Scientist: The target is a two-component system response regulator from Planctomycetota, possibly just one domain of it: MKKDDLKILWVEDSIGDILLIKEAFAQVGLTHRIDVLSDGTDALNYLLLRGRYQRASRPDLIILDLNLPGVSGRDIMKEIKNDANLMNIPLVVLTSSNADRDVLEGFDISRCLYLVKPTTFDDLVKIAGQIRDFLLSLSK

The starting nanobody, numbered sequentially along its chain, is: QVQLVESGGGLVQAGGSLRLSCAASGFAVSDEDMAWYRQAPGKEREWVAAILALGGSEKYADSVKGRFTISRDNAKNTVYLQMNSLKPEDTAVYYCYVFYGKPYWGQGTQVTVSA

Predicted starting complex, target first:
């Protein structure tokens, strides 16, 4: 019910110890629910409410790594852009470099955040802080 | 009243197998990402395996990949770590972990692998 009860979907395969994500968010004061999916195909099925995800609820924020096994992050971005139920969900894109900014073409830039992937826990905490500030900027 | 209780540790010869259990209370194991960590004497605690709540994906540290399997039984509210092809290097106290608003750890269960 409260704004502090947002659902975050994080699609990421490079972080083995995924509990560090939750610890980093807690360190910057975020208590939102974070669900992690590690496969692009599974993520797409979740977002499109397919298969075992037919009854899933839509996330309030999507954090998407462009480099995923299965369906690529770029292909997921295309599906999000083409779906009226998904295109307005705030989006954080994680990339290995700044060269991939073209993936945001056609998105509302005020509802997108483009970040370089963390390589250390300190980076993860910095990213969590940037996502916190992004979420605050979107709230009334 | 989140509690995690590990069991199933013991002494085993190299090449052997053990199955660890983590009985959870205060939350449903189906709803939370669950993990196993271990700590060998004089070493820092290290991540071993995790099972994700959404989608049920399993993740493993490189040192145990192909030998260990994490699983859960939602009806028993229990998470398991099946450890096969055990090596002396696997000797450690094994801890179950959940982040449920804050970190929660079990008391640990000792696994000792003799040469």
């Amino acid at each position: 019910m409260k704004k502090d009860d947002l659902k975050i979907l994080w699609v990421e395969d490079s972080i083995g110890d995924i509990l560090l994500i939750k610890e980093a968010f807690a360190q910057v004061g975020l208590t939102h629910r974070i669900d992690v999916l590690s496969d692009g195909t599974d993520a797409l099925n979740y977002l499109l409410l397919r298969g075992r995800y037919q009854r899933a609820s839509r996330p309030d924020l999507i954090i998407l790594d462009l480099n995923l096994p299965g369906v690529s992050g770029r292909d997921i971005m295309k599906e999000i852009k083409n779906d009226a139920n998904l295109m307005n969900i705030p989006l954080v894109v994680l990339t290995s470099s700044n060269a991939d900014r073209d993936v945001l073409e056609g998105f509302d830039i005020s509802r997108c955040l483009y970040l370089v992937k963390p390589t250390t826990f300190d980076d993860l905490v910095k990213i969590a802080g940037q996502i916190r500030d992004f979420l605050l900027s979107l709230s009334k | 009243q989140v509690q995690l209780v590990e069991s199933g540790g013991g002494l085993v010869q190299a090449g052997g197998s053990l199955r660890l259990s983590c009985a959870a209370s205060g939350f449903a194991v189906s709803d939370e990402d669950m993990a196993w960590y271990r700590q060998a004497p004089g070493k820092e605690r290290e991540w071993v395996a995790a099972i994700l709540a959404l989608g049920g994906s399993e993740k493993y540290a490189d040192s145990v990949k192909g030998r260990f399997t994490i699983s859960r039984d939602n009806a028993k509210n229990t998470v398991y770590l099946q450890m096969n092809s055990l090596k002396p290097e696997d000797t450690a106290v094994y801890y179950c972990y959940v982040f449920y608003g804050k970190p929660y750890w079990g008391q640990g269960t000792q696994v000792t692998v003799s040469a």

Colleague: All structures and effects on binding here are computed predictions, not laboratory measurements.

Scientist: The binder's L52, in CDR2, rests against the target's I18 and V36. With L52Y, would the binder hold on more firmly?

Colleague: No, it is predicted to hold far less firmly, and no reliable binding pose emerges. The larger tyrosine may not fit this hydrophobic patch with the rest of the binder as it stands.

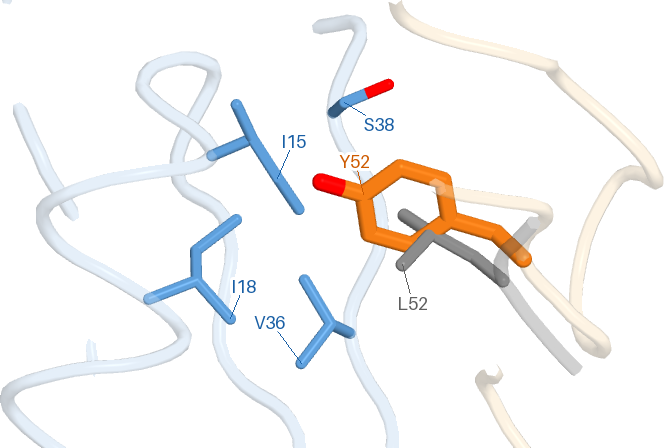
L52Y beside target I18 and V36, with the old side chain gray, the new one orange and target residues blue. Each close-up shows one of several predicted models, with close polar atoms joined by dashes; the text goes by what most predictions agree on, which may be fewer bonds.

Scientist: Take L52Y together with K59E. The binder's K59, also in CDR2, hydrogen-bonds to the backbone of target I15 and lies against G16 and I18. Is this mutant a stronger binder?

Colleague: No, it is modelled as much weaker, again without a dependable pose. L52Y does that alone, so this says little about K59E.

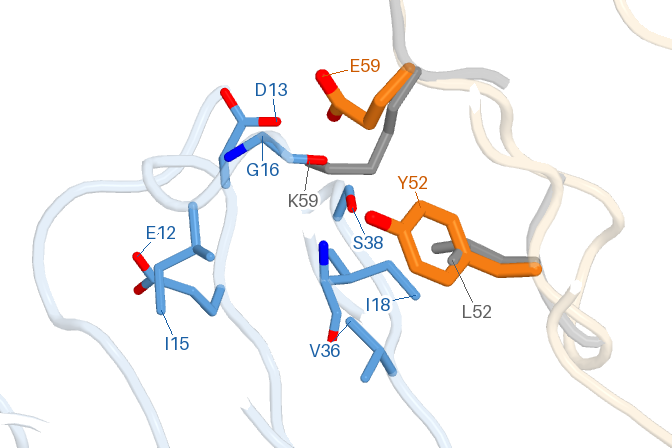
K59E and L52Y, laid onto the earlier design's pose, near target D13, I15, G16, I18 and V36.

Scientist: The binder's A53, in CDR2, only grazes target R33. Evaluate A53M: better, worse or equivalent?

Colleague: Far worse, by prediction, with no settled pose. Such a light contact doesn't explain the loss, though methionine may need more room than the loop has.

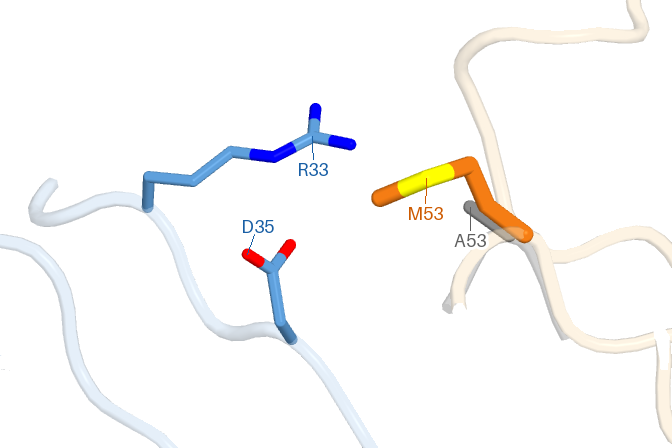
A53M near target R33 and D35.

Scientist: Next along CDR2, L54 nestles among the target's D35, L37, Y46 and Y53. How would L54F fare against the running best?

Colleague: Its predicted binding is much poorer, and it has no convincing placement. Phenylalanine is still hydrophobic, so its broad, rigid ring may be the wrong shape for this hollow.

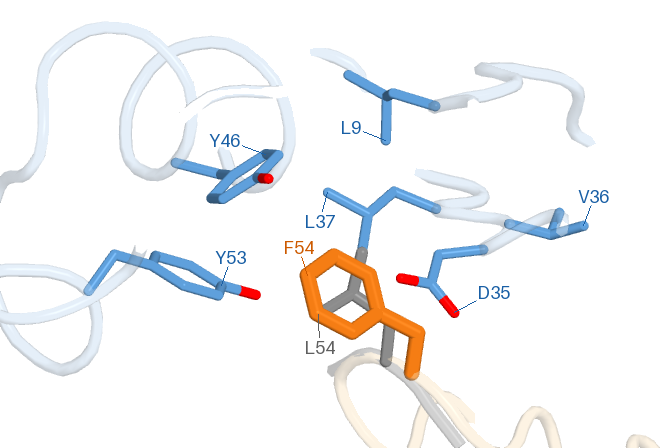
L54F among target D35, L37, Y46 and Y53.

Scientist: In CDR3, F99 lies along K22, E23 and A26 of a target helix. Would F99H give a firmer hold?

Colleague: No, the computed hold is weaker. Histidine gains a hydrogen bond to E23 but loses the packing. Covering alanine and the carbon stretches of lysine and glutamate seems to be worth more than that bond.

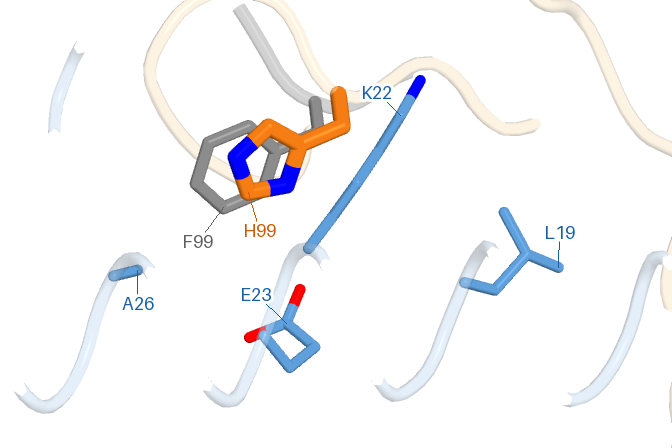
F99H beside target K22, E23 and A26.

Scientist: The binder's D33, in CDR1, touches target I18 and forms a salt bridge with K22. Is the D33T mutant stronger?

Colleague: No, it is predicted to be far weaker, with no trustworthy pose. Threonine is neutral, so losing the charge that pairs with K22 is a likely cause.

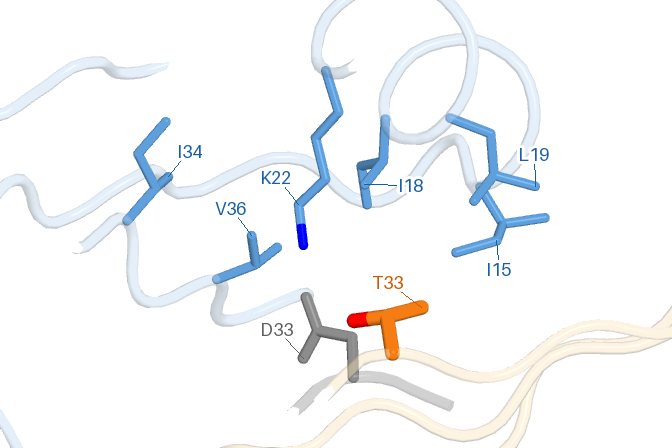
D33T near target I18 and K22.

Scientist: Consider L52Y with Y97A. The binder's L52 contacts target I18 and V36, while Y97, in CDR3, rests on L19 and hydrogen-bonds to E23. Better, worse or equivalent?

Colleague: Better in the prediction, so both substitutions enter the running best. Y52 covers I18 and V36, and A97 just brushes L19. The binder's W47 and K59 gain hydrogen bonds to the target backbone at G16 and D13, respectively. Its A35 leaves L19, and K59 lets go of I15 and I18.

Since L52Y alone fares badly, trimming residue 97 may let the binder shift enough to accommodate Y52. Without a mutant carrying only Y97A, we can't tell whether Y52 adds anything itself.

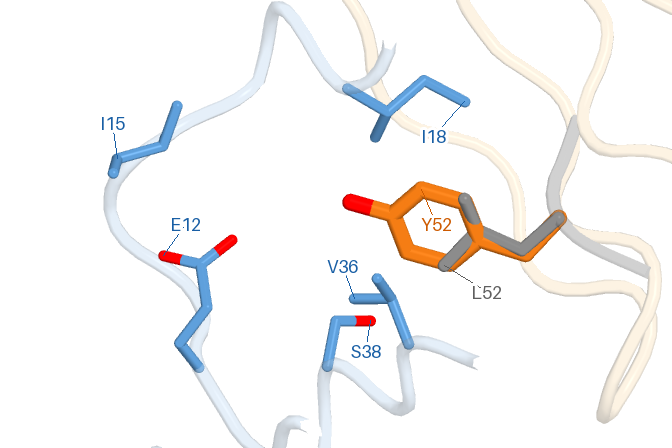
L52Y beside target I15, I18, V36 and S38.

Scientist: On that background, how would D33S fare, replacing the binder's aspartate that meets target I18 and K22?

Colleague: Far worse than the running best, as modelled, and the pose is uncertain. Serine and threonine differ in bulk but both lack the charge, which strengthens the case for the salt bridge.

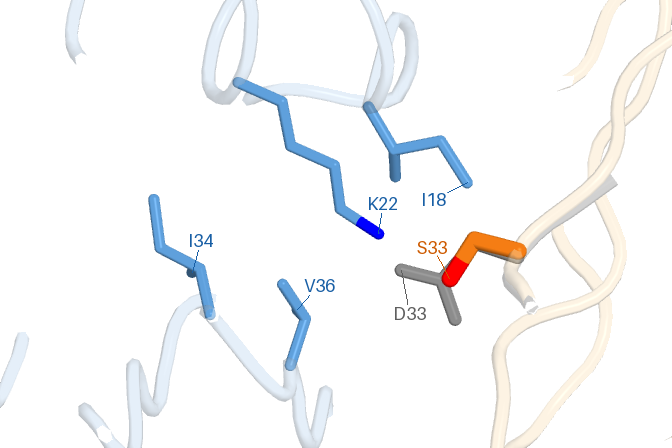
D33S, laid onto the earlier design's pose, near target I18 and K22.

Scientist: In CDR3, A97 skims target L19, and G101 has no consistent contact. Would A97V with G101V grip more firmly?

Colleague: No, the expected grip is far looser, with no reliable pose. Valine might crowd position 97, or the loop might need glycine's flexibility at 101. The two effects can't be separated.

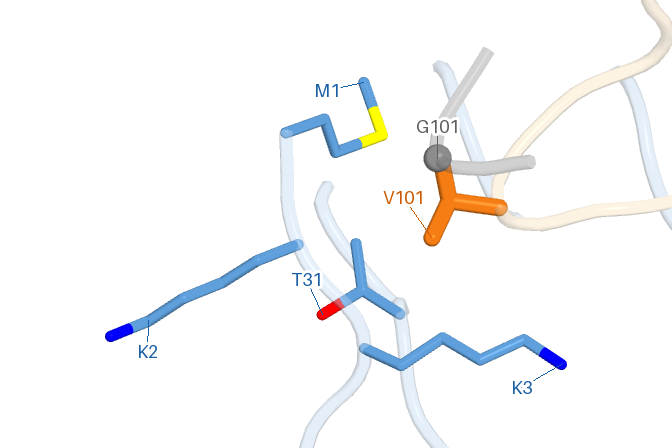
G101V with target M1, K2, K3 and T31.

Scientist: Back to the binder's L54, among target D35, L37, Y46 and Y53. Is L54Y a stronger binder?

Colleague: No, a much weaker one is predicted, without a credible pose. Like phenylalanine, tyrosine probably brings a ring that this hollow cannot take.

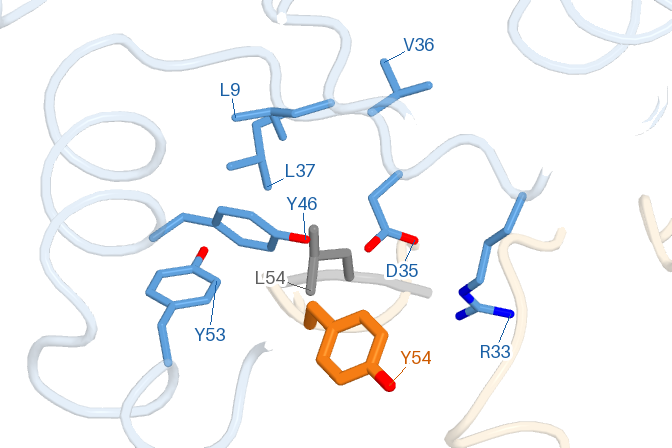
L54Y among target D35, L37, Y46 and Y53.

Scientist: Evaluate L54N, at that same leucine and against those same target residues.

Colleague: It is computed to be far worse, and again no pose is dependable. Asparagine is close to leucine in size but polar. Together, the substitutions here suggest that the site needs both leucine's shape and its hydrophobicity.

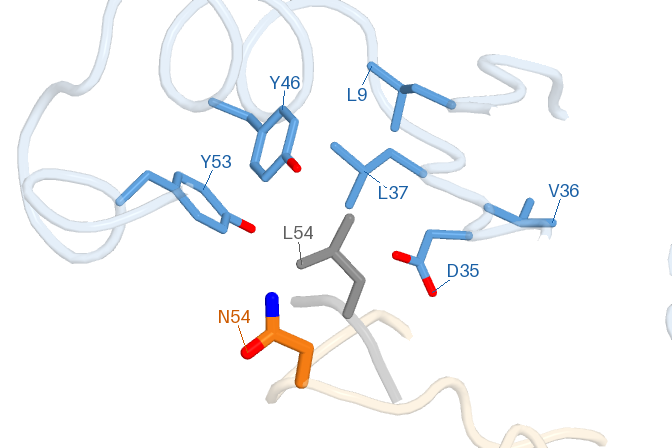
L54N, laid onto the earlier design's pose, among target D35, L37, Y46 and Y53.

Scientist: The binder's G55, in CDR2, hydrogen-bonds through its backbone to target R52. How would G55T compare with the running best?

Colleague: It falls far behind in predicted binding. Threonine keeps that bond and adds packing against target L37, so the contacts don't explain the drop. Perhaps the loop needs a backbone conformation that glycine adopts more easily.

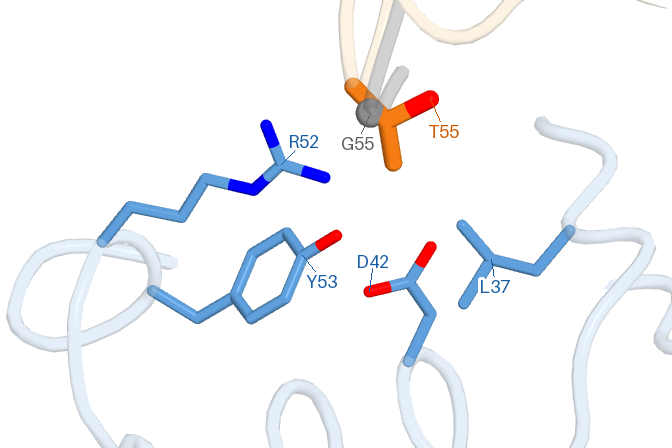
G55T near target L37, R52 and Y53.

Scientist: V98, in CDR3, makes only glancing contact with target L19. Would V98W tighten the hold?

Colleague: No, the modelled hold is much weaker. Tryptophan also hardly reaches L19, while the binder's K59 gains packing on target G16. Neither accounts for the loss, and the bulky ring may instead disturb the binder's own structure.

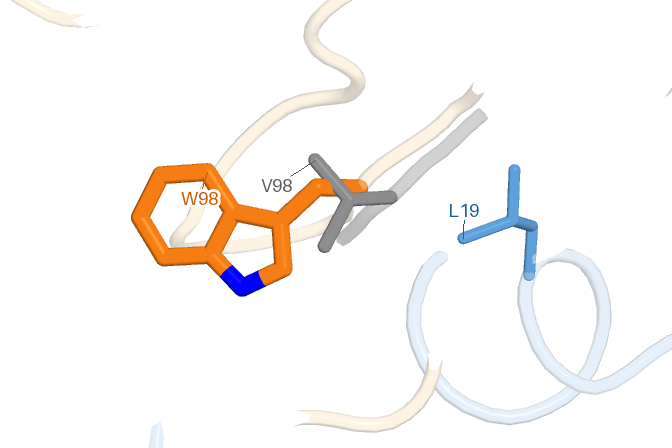
V98W near target L19.

Scientist: P103, also in CDR3, leans against target E23. Is the P103S mutant stronger?

Colleague: Yes, it is predicted to be stronger, and P103S is carried forward. Serine hydrogen-bonds to E23. A donor plausibly suits that carboxylate better than proline does, though freeing the backbone could also help.

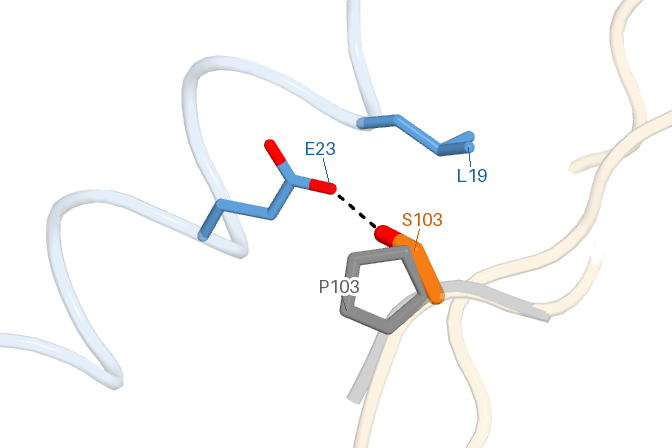
P103S near target L19 and E23.

Scientist: In CDR2, A50 lightly touches target G16, and G55 has its backbone bond to R52. Evaluate A50F with G55R.

Colleague: Far worse, according to the prediction. F50 reaches target I18, while R55 keeps the R52 bond, forms a salt bridge with D35 and lies against Y53. The binder's K59 regains its bond to the I15 backbone, but D33 loses contact with I18, and S57 loses a hydrogen bond to target S38.

The added bulk may unseat the binder, or losing glycine may strain the loop, as suspected for G55T. Neither substitution can be singled out.

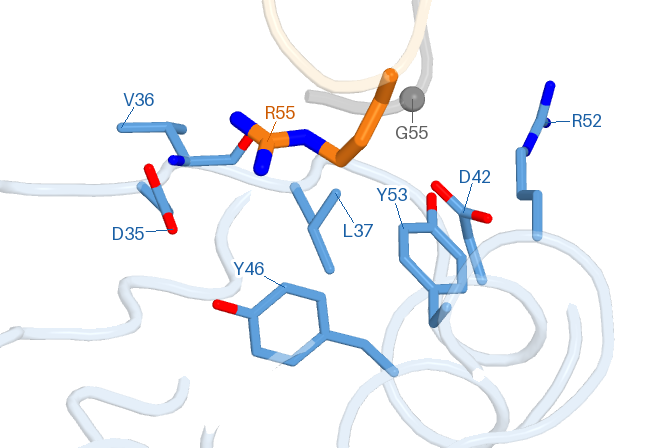
G55R near target D35, R52 and Y53.

Scientist: In the running best, K59 forms a salt bridge with target D13 and hydrogen-bonds to its backbone. How would K59E fare?

Colleague: Better, as predicted, so it is kept. E59 settles against target S14 and I15 and hydrogen-bonds to the backbone of I15 and G16. The binder's D33 loses its I18 contact, and W47 its bond to G16.

Backbone NH groups are good partners for a carboxylate, and that probably outweighs the lost salt bridge. The earlier mutant with K59E also had Y52 alongside Y97, which apparently masked any benefit.

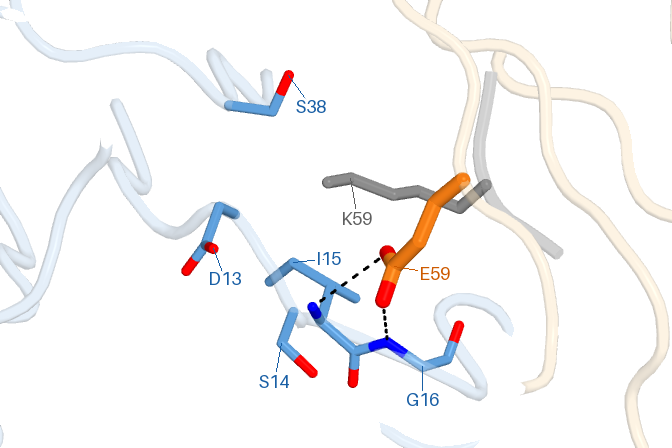
K59E beside target D13, S14, I15 and G16.

Scientist: Which design is best overall?

Colleague: The one with L52Y, K59E, Y97A and P103S. It is predicted to bind far better than the start, with a confidently modelled interface: QVQLVESGGGLVQAGGSLRLSCAASGFAVSDEDMAWYRQAPGKEREWVAAIYALGGSEEYADSVKGRFTISRDNAKNTVYLQMNSLKPEDTAVYYCAVFYGKSYWGQGTQVTVSA

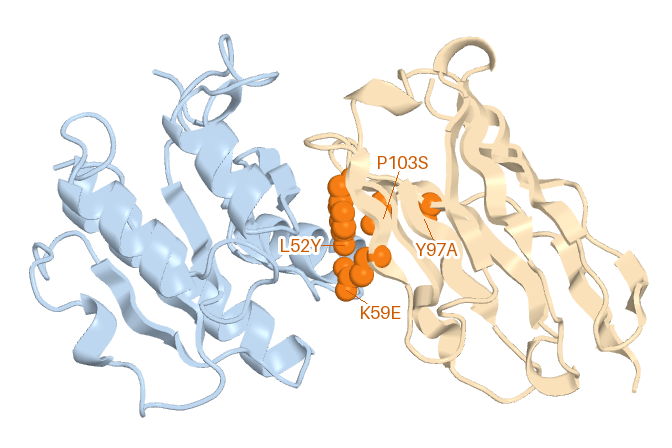
The whole final complex, with the target pale blue, the binder pale orange and side chains that differ from the start as orange spheres.

Scientist: So what does this target want from a binder?

Colleague: The predictions favor well-fitted hydrophobic side chains: leucine at binder position 54, against target L37, Y46 and Y53, and phenylalanine at 99, along K22, E23 and A26. Tyrosine at 52 covers I18 and V36, but is favored only alongside alanine at 97. The framework contributes too, with Y37 and W47 on the target's G16 and D17 region, and Y37 and W105 on L19.

Around these, they favor acidic binder residues: D33 for target K22, E32 for R33, and E59 for the backbone of I15 and G16. The binder's S103 and S57 supply hydrogen bonds to target E23 and S38, and the backbones of D31 and G55 engage R33 and R52.

They argue against neutralizing binder position 33, putting a ring or polar amide at 54, swapping 99 for histidine, replacing glycine 55, or adding bulk at 53 or 98. Extra contacts alone do not ensure better predicted binding, and a substitution that fares badly in one background can be part of an improvement in another.